Designing a minibinder against FabZ

The target is FabZ, a 3-hydroxyacyl-[acyl-carrier-protein] dehydratase of fatty acid synthesis, here from Planctomycetota. The site combines phenylalanine-rich loops, a largely hydrophobic helix and a strand with an exposed backbone edge.

The target sequence, possibly one domain of the protein, is: MKYSQLDRILDLEPGERLVAERTLQPDEDYLRDHFPRFPVMPGVMMLETLTQAATWMIHAGDDFASPLLLVHEVRNVKFGDFLAPHQTLQVSATKMKEVDGIITVKGEASKAGRTTVSARILLRRDQYQVEDGGLRNAEIRRRTKKKFTELFGDILSPTTKST

The starting design, an 84-residue minibinder, is: MEEWEKKLLPRHEEIKRRLDKAVPGLSLEEKFEAARKIHRDVMKDLRGKNIVIEAPGSLLPIDPRNLSPFQMSGVNLTIKFRYQ

Co-folded model of the target and the binder:
Amino acid sequence: MKYSQLDRILDLEPGERLVAERTLQPDEDYLRDHFPRFPVMPGVMMLETLTQAATWMIHAGDDFASPLLLVHEVRNVKFGDFLAPHQTLQVSATKMKEVDGIITVKGEASKAGRTTVSARILLRRDQYQVEDGGLRNAEIRRRTKKKFTELFGDILSPTTKST
Amino acid sequence: MEEWEKKLLPRHEEIKRRLDKAVPGLSLEEKFEAARKIHRDVMKDLRGKNIVIEAPGSLLPIDPRNLSPFQMSGVNLTIKFRYQ
């Protein structure tokens, strides 16, 4: 079972923009039925790729201060091409606005300049409401930041903004 | 089963059935074009509509077969997520 969809981050402006790549592997389980004679990336996996890009972009901009980023809505979804095994998506996420606690992100993926999927991804920040002195939320933040570094390298550490 | 799953899974199965007949012997680009035409035909009664799907918490629980009919179909899609 594979949850992480981004193979590497090519460019990151924390909280504002993220560009990444995702290559479809021929052995991904869902390809057996989608489709037996025409294996291509399912639309839900393309959307998950956009959602993860948006989530990592916002987490990076927050310095992982929120333990949870919840997807509120994905709208204006358009699928513009198929992706076959060994083909690669170039994925981008761009923050458009933040109003009343809802963060709107434009997600887009392409192959060879042709858009495969685009959507507006609406996110909100959240945390667990438990009486443990903040331990669960702190552990989630720590693990999320550690996971980011494990997946993409220490690409945030050398860039410390004056605050 | 969610109401939208009852409408979409049969369309996935029909697309799969048509692809099994149409794609043998085709190049990859010809397969893409055949698949595009099949998806648009199977979804033609929904073109121009905005289909709203409610999903539990994240995209990963969604069966990929339920969203596959939207690929290159010309049908608009919105997903709203339910939490707790």

All structures and outcomes here are computed rather than measured, so real binding may differ. Each round changes the best design so far, called the template.

Q: Round 1 tries L19V + L67S. Binder L19, in the first helix, rests on target F35 and F38, and binder L67, in the third, on target V44. How does predicted binding compare with the template's?

A: It is comparable, and the template stays. Binder V19 reaches both rings, while S67 still touches target V44 and hydrogen bonds to its backbone. Smaller side chains seem sufficient to keep these partners.

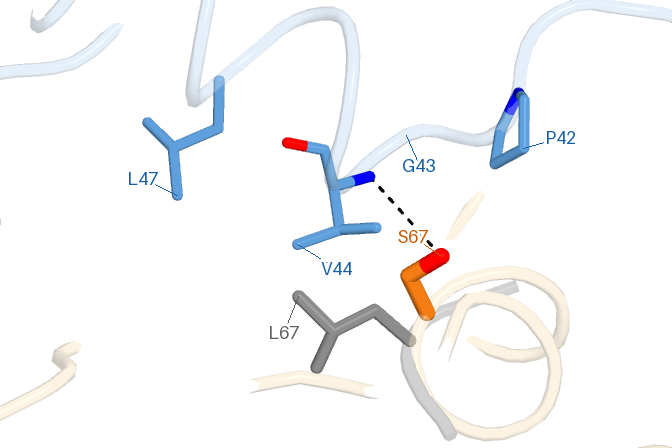
L67S is shown with target P42, G43, V44 and L47, with the old side chain gray, the new one orange and target residues blue. Each close-up shows one of several predicted models, with close polar atoms joined by dashes; the discussion ignores those that don't recur across predictions.

Q: Round 2 tries V23G + L77I. Binder V23 ends the first helix against target R37, and binder L77, in the second strand, pairs with target V77. Is this an improvement or a regression in predicted binding?

A: A regression, so neither change is kept. Binder I77 holds its pairing and adds a backbone bond to target N76, but binder G23 makes no lasting contact. Glycine may cost both packing and helix stability, though its effect is not isolated.

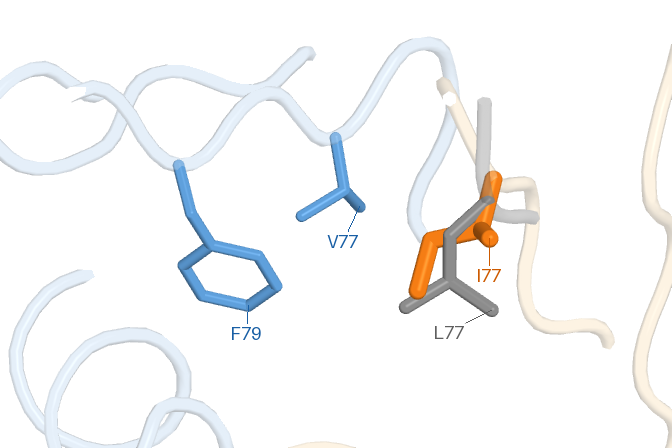
L77I is shown with target V77 and F79.

Q: Round 3 tries L28K + P64S + I79R. Binder L28, in the second helix, touches target A84. Binder P64, in the third, meets target P42 and V44, and binder I79 pairs its strand backbone with target V74. Is the variant expected to outperform the template?

A: No, it underperforms by a wide margin and is dropped. The binder sits differently: its K28 only grazes target Q87, and its S64 and R79 have no stable partners. Polar and charged groups probably suit these nonpolar surfaces poorly, but the blame cannot be divided.

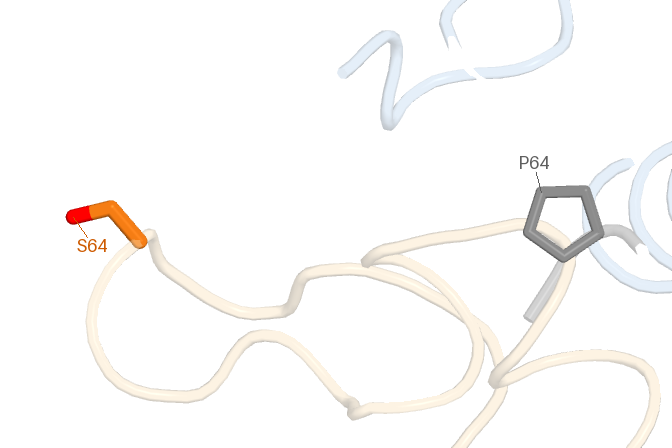
P64S is shown with the old binder laid onto the new pose and no target residue close enough to draw.

Q: Round 4 tries L59F + L67W. Binder loop residue L59 lies on target V44, L47 and E48, and binder L67 also touches target V44. Is there any predicted binding benefit?

A: No benefit, no harm, and the template stands. Binder F59 contacts target M1 instead, while binder W67 stays on target V44, which binder I62 no longer touches. The larger rings appear to redistribute packing without improving it.

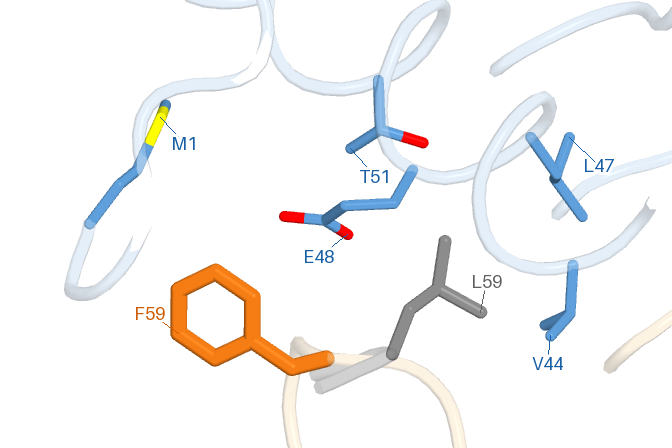
L59F is shown with target M1, V44, L47, E48 and T51.

Q: Round 5 tries K31H + L67Q. Binder K31, in the second helix, leans on target F38, and binder L67 on target V44. Is the binder predicted to bind more or less avidly?

A: Far less avidly, it seems, and the pair is discarded. The binder can no longer be placed reliably, so contacts cannot explain the loss. Polarity at binder position 67 is not a sufficient reason, since serine is tolerated in round 1.

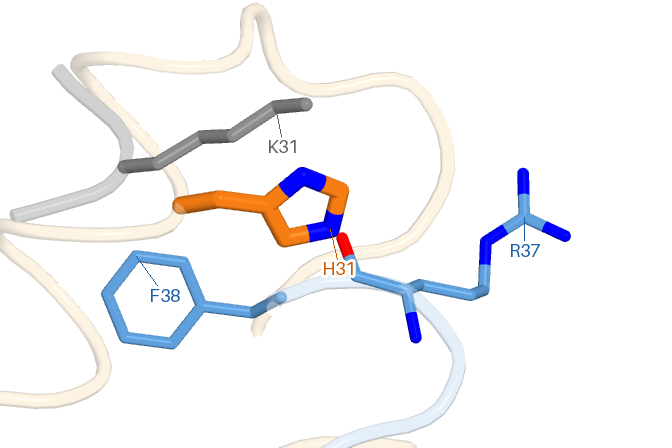
K31H is shown with target R37 and F38, with the variant laid onto the earlier design's pose.

Q: Round 6 tries F32N + N76T. Binder F32, in the second helix, touches target F38, F82, A84 and Q87. Binder N76, in the second strand, only brushes target V77. Should this count as a predicted gain of binding?

A: Yes, it gains and becomes the template. Binder N32 retains only target F38, but binder T76 now rests against target N76 and K78. Threonine favors strands, and its new packing may outweigh the lost ring, although neither change is tested alone.

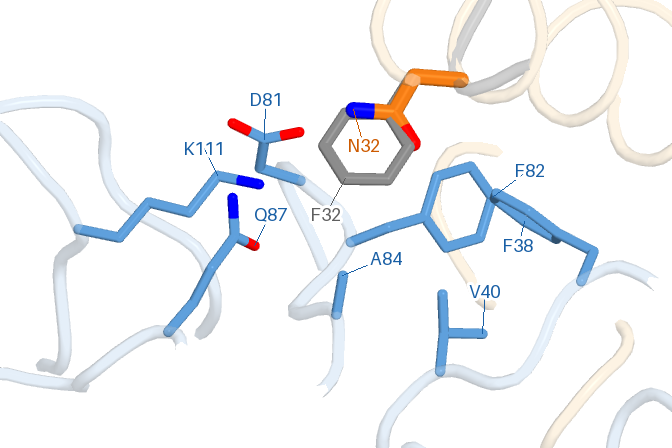
F32N is shown with target F38, V40, D81, F82, A84, Q87 and K111.

Q: Round 7 tries L59E + L60I + K80E. In this template, binder L59 covers target V44, L47, E48 and T51, and its loop neighbor L60 touches target M45 and E48. Binder strand residue K80 lies against target E73. How does predicted binding compare?

A: It is much worse, with no dependable placement of the binder, and the template holds. Both new glutamates would face target glutamates, so charge repulsion is a plausible cause.

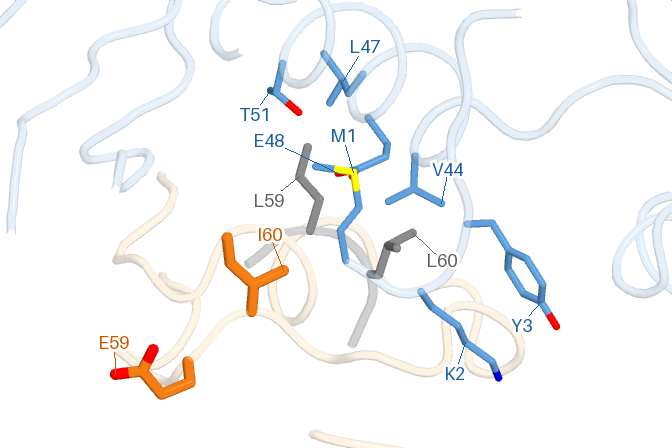
L59E + L60I is shown near target V44, L47, E48 and T51, with the variant laid onto the earlier design's pose.

Q: Round 8 tries L8M + N32F + M72A. Binder L8, in the first helix, has no regular partner, and binder N32 touches target F38. Binder loop residue M72 pairs with the backbone of target F79 and touches target G80, D81 and F82. Is this a predicted improvement or regression?

A: An improvement, and it becomes the template, with N76T retained. The restored binder F32 regains target F82, A84 and Q87. Binder A72 keeps the backbone bond and contact with target F82, while binder M8 stays off the interface. Recovered aromatic packing is a likely contributor, though the other changes may matter too.

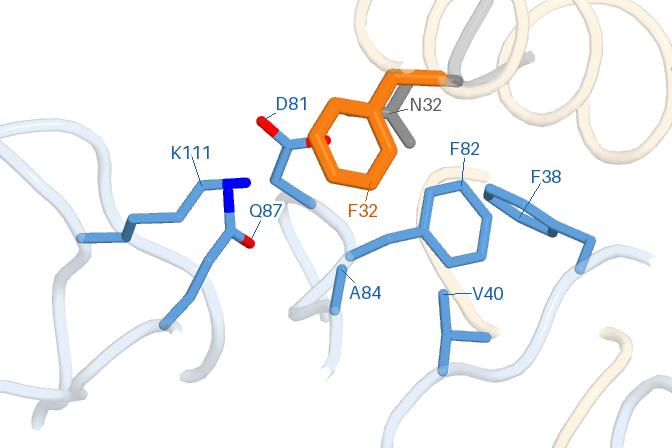
N32F is shown with target F38, V40, D81, F82, A84, Q87 and K111.

Q: Round 9 tries H12Y + F81Y. Binder H12, in the first helix, touches target F35. Binder strand residue F81 lies along target V71 to V74, pairing with target H72. Does the variant outperform the template in predicted binding?

A: No, they perform alike, and the template remains. Binder Y81 keeps the same contacts, and Y12 adds a hydrogen bond to the backbone of target D33. Binder L59 loses target V44 and L47, which may offset any gain.

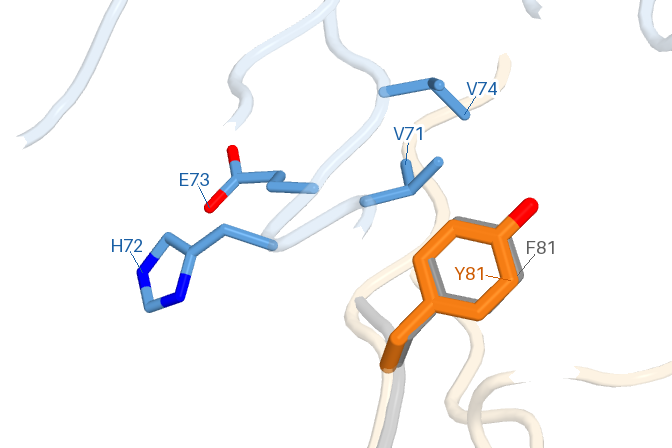
F81Y is shown with target V71, H72, E73 and V74.

Q: Round 10 tries L19W + I79W. Binder L19 sits against target F35 and F38, while binder I79 both pairs with and presses against target V74. Is any binding benefit expected?

A: None. The pair is a predicted liability and is left behind. Binder W19 keeps both rings, but nearby I15 and K16 lose target F35. Binder W79 keeps its backbone bond but loses its packing. Tryptophan may be too bulky at either site.

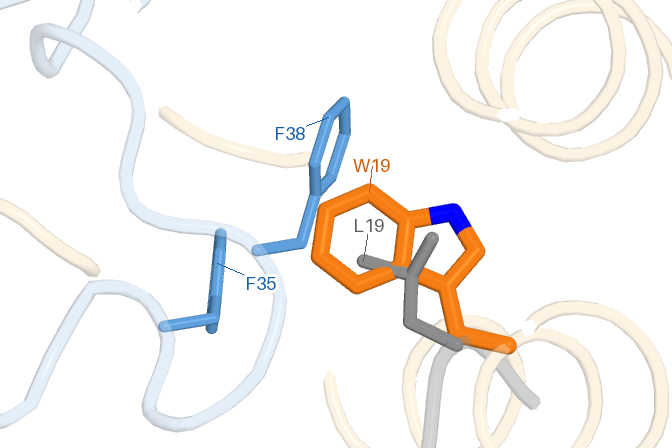
L19W is shown with target F35 and F38.

Q: Round 11 tries L77F + Y83T. Binder L77 pairs with the backbone of target N76 and V77. Binder Y83, in the tail, touches target L70 and V71 and hydrogen bonds to the latter's backbone. Is modelled binding more or less avid?

A: Apparently neither, so the template is unchanged. Binder F77 keeps its pairing and adds packing against target V77 and F79, while binder T83 loses its hold. Gain and loss may cancel, or both may matter little.

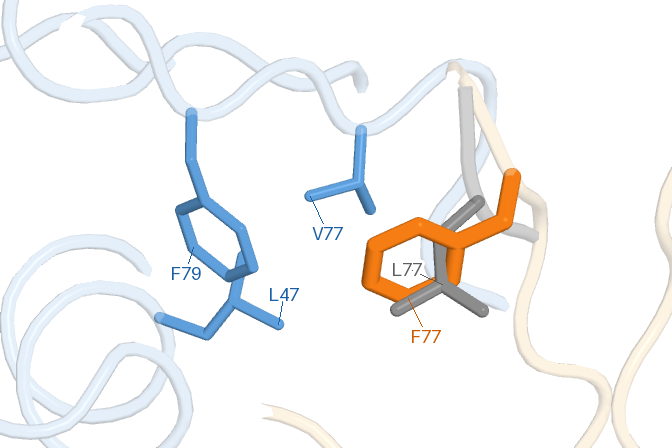
L77F is shown with target L47, V77 and F79.

Q: Round 12 tries H39M + L46Y + S68A. In the binder's second helix, H39 touches target F82 and L46 has no consistent partner. Binder S68, in the third helix, meets target H34. Is this a predicted gain-of-binding variant?

A: No, it is neutral and is not adopted. Binder M39 reaches target F35 as well as F82, binder A68 just skims target H34 and F35, and binder Y46 stays clear. Binder R36 and Q71 lose target F82, so methionine may simply trade one contact for another.

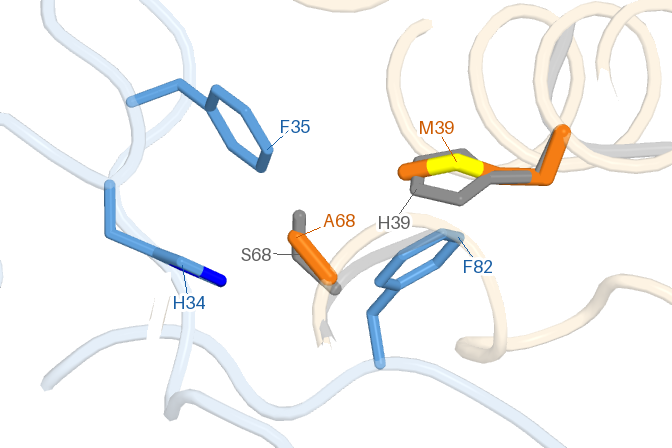
H39M + S68A is shown with target H34, F35 and F82.

Q: Round 13 tries H12Y + K31R. Binder H12 rests on target F35, and binder K31 on target F38. How does the variant compare with the template?

A: It is predicted to bind comparably, and the template stays. Both ring contacts survive, and binder Y12 and R31 add hydrogen bonds to the backbones of target D33 and R37, respectively. Such bonds may bring little because they replace bonds to water.

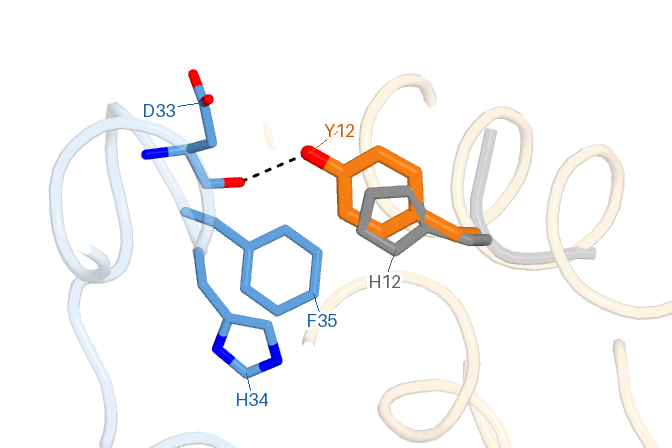
H12Y is shown with target D33, H34 and F35.

Q: Round 14 tries L60M + S68M. Binder L60 touches target M45 and E48, and binder S68 touches target H34. Does predicted binding improve or regress?

A: It regresses, and both changes are dropped. Binder M60 loses target M45. Binder M68 reaches target F35, but binder I15 loses that ring, and binder Q71 loses its hydrogen bond to target H34. The longer side chain at 68 may crowd its neighbors, though the loss at 60 could also count.

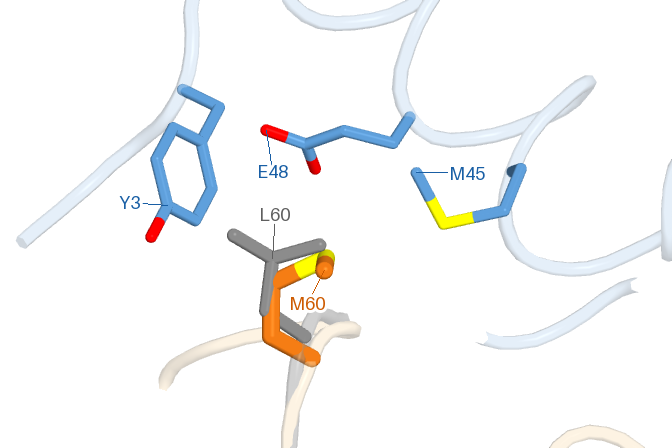
L60M is shown with target Y3, M45 and E48.

Q: Round 15 tries A35S + L67K + F70Y. Binder A35, in the second helix, nestles against target F38 and F82. In the third helix, binder L67 and F70 touch target V44 and F79, respectively. Is there any predicted benefit?

A: None. The set is a large liability and is discarded. The binder shifts: its S35 keeps both rings, but its K67 leaves target V44 for a salt bridge with target D33, and its Y70 scarcely reaches target F79. Binder L59 and L60 also lose contacts on the target helix. The salt bridge probably cannot repay the lost hydrophobic packing.

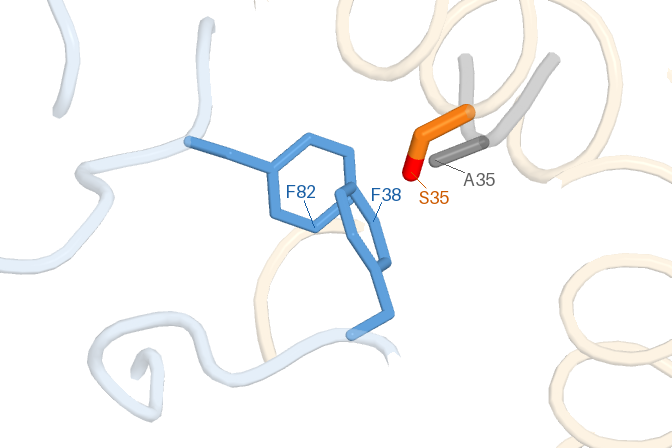
A35S is shown with target F38 and F82.

Q: Round 16 tries K31D + Q71V. Binder K31 touches target F38. Binder loop residue Q71 hydrogen bonds to target H34 and the backbones of target M41 and G43, and touches target P42, G43, F79 and F82. Is binding expected to be more or less avid?

A: It looks unchanged, and the template holds. Binder D31 still touches target F38. Binder V71 gives up the hydrogen bonds but keeps target F79 and F82, while binder S68 bonds to target H34. Glutamine's polar network appears replaceable.

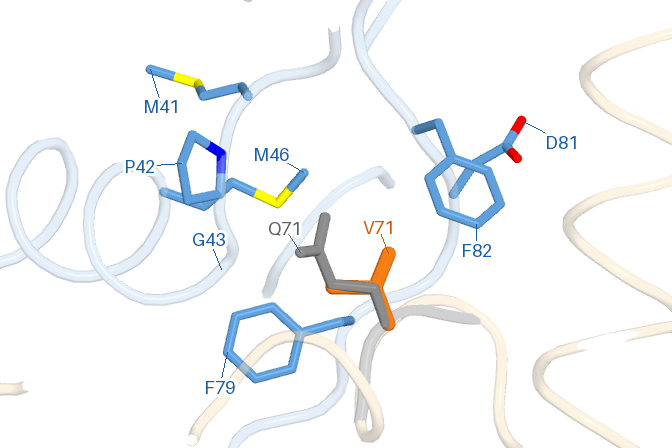
Q71V is shown with target M41, P42, G43, M46, F79, D81 and F82.

Q: Round 17 tries K31Q + I62L + Q71R. Binder K31 touches target F38, binder loop residue I62 touches target V44, and binder Q71 makes its hydrogen bonds beside target F79 and F82. Should this count as a predicted gain of binding?

A: No, it loses binding in the prediction and is not kept. Binder Q31 and L62 retain their partners. Binder R71 keeps both rings but now reaches target M46 and the backbones of target D81 and T116, while binder A72 and T76 lose some packing. Arginine may be too long or too charged here, though it is not tested alone.

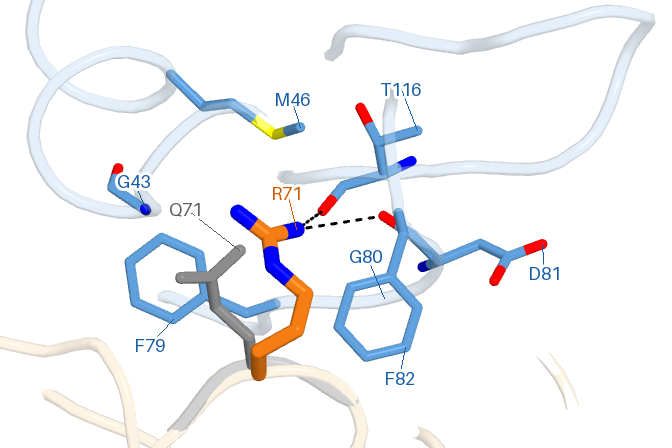
Q71R is shown with target G43, M46, F79, G80, D81, F82 and T116.

The best design overall is the template from round 8, which differs from the start by L8M + M72A + N76T and is predicted to bind better.

Its sequence is: MEEWEKKMLPRHEEIKRRLDKAVPGLSLEEKFEAARKIHRDVMKDLRGKNIVIEAPGSLLPIDPRNLSPFQASGVTLTIKFRYQ

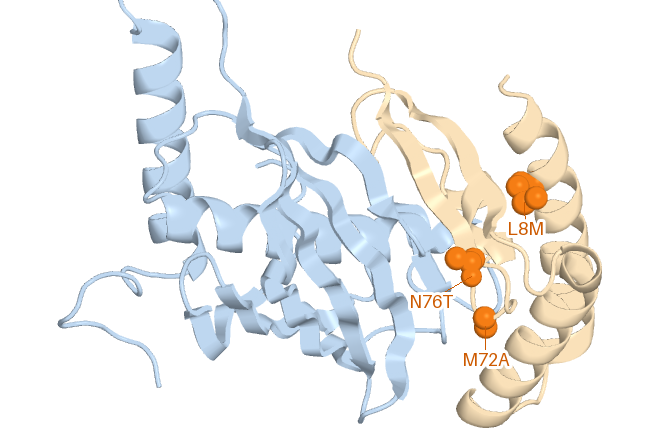
The whole final complex is shown with the target pale blue, the binder pale orange and side chains that differ from the start as orange spheres.

The predictions favor a binder that covers target F35, F38 and F82 with well-fitted nonpolar groups, here binder I15, L19, F32 and A35, with V23 against target R37. They favor hydrophobic side chains at binder positions 59, 60, 62 and 64 over the target helix. They also favor a binder strand paired along target H72 to V77, carrying threonine at 76, isoleucine at 79 and an aromatic ring at 81. Alanine suffices at binder position 72, whose backbone pairs with target F79.

Binder positions 12, 31, 67 and 71 accept some variety, and extra hydrogen bonds bring no clear predicted gain. Because the changes come in groups, the warnings are inferences. In the binder, the predictions disfavor glutamates facing target E48 and E73, long positive side chains at 67, 71 and 79, much added bulk at 19, 68 and 79, and glycine at 23.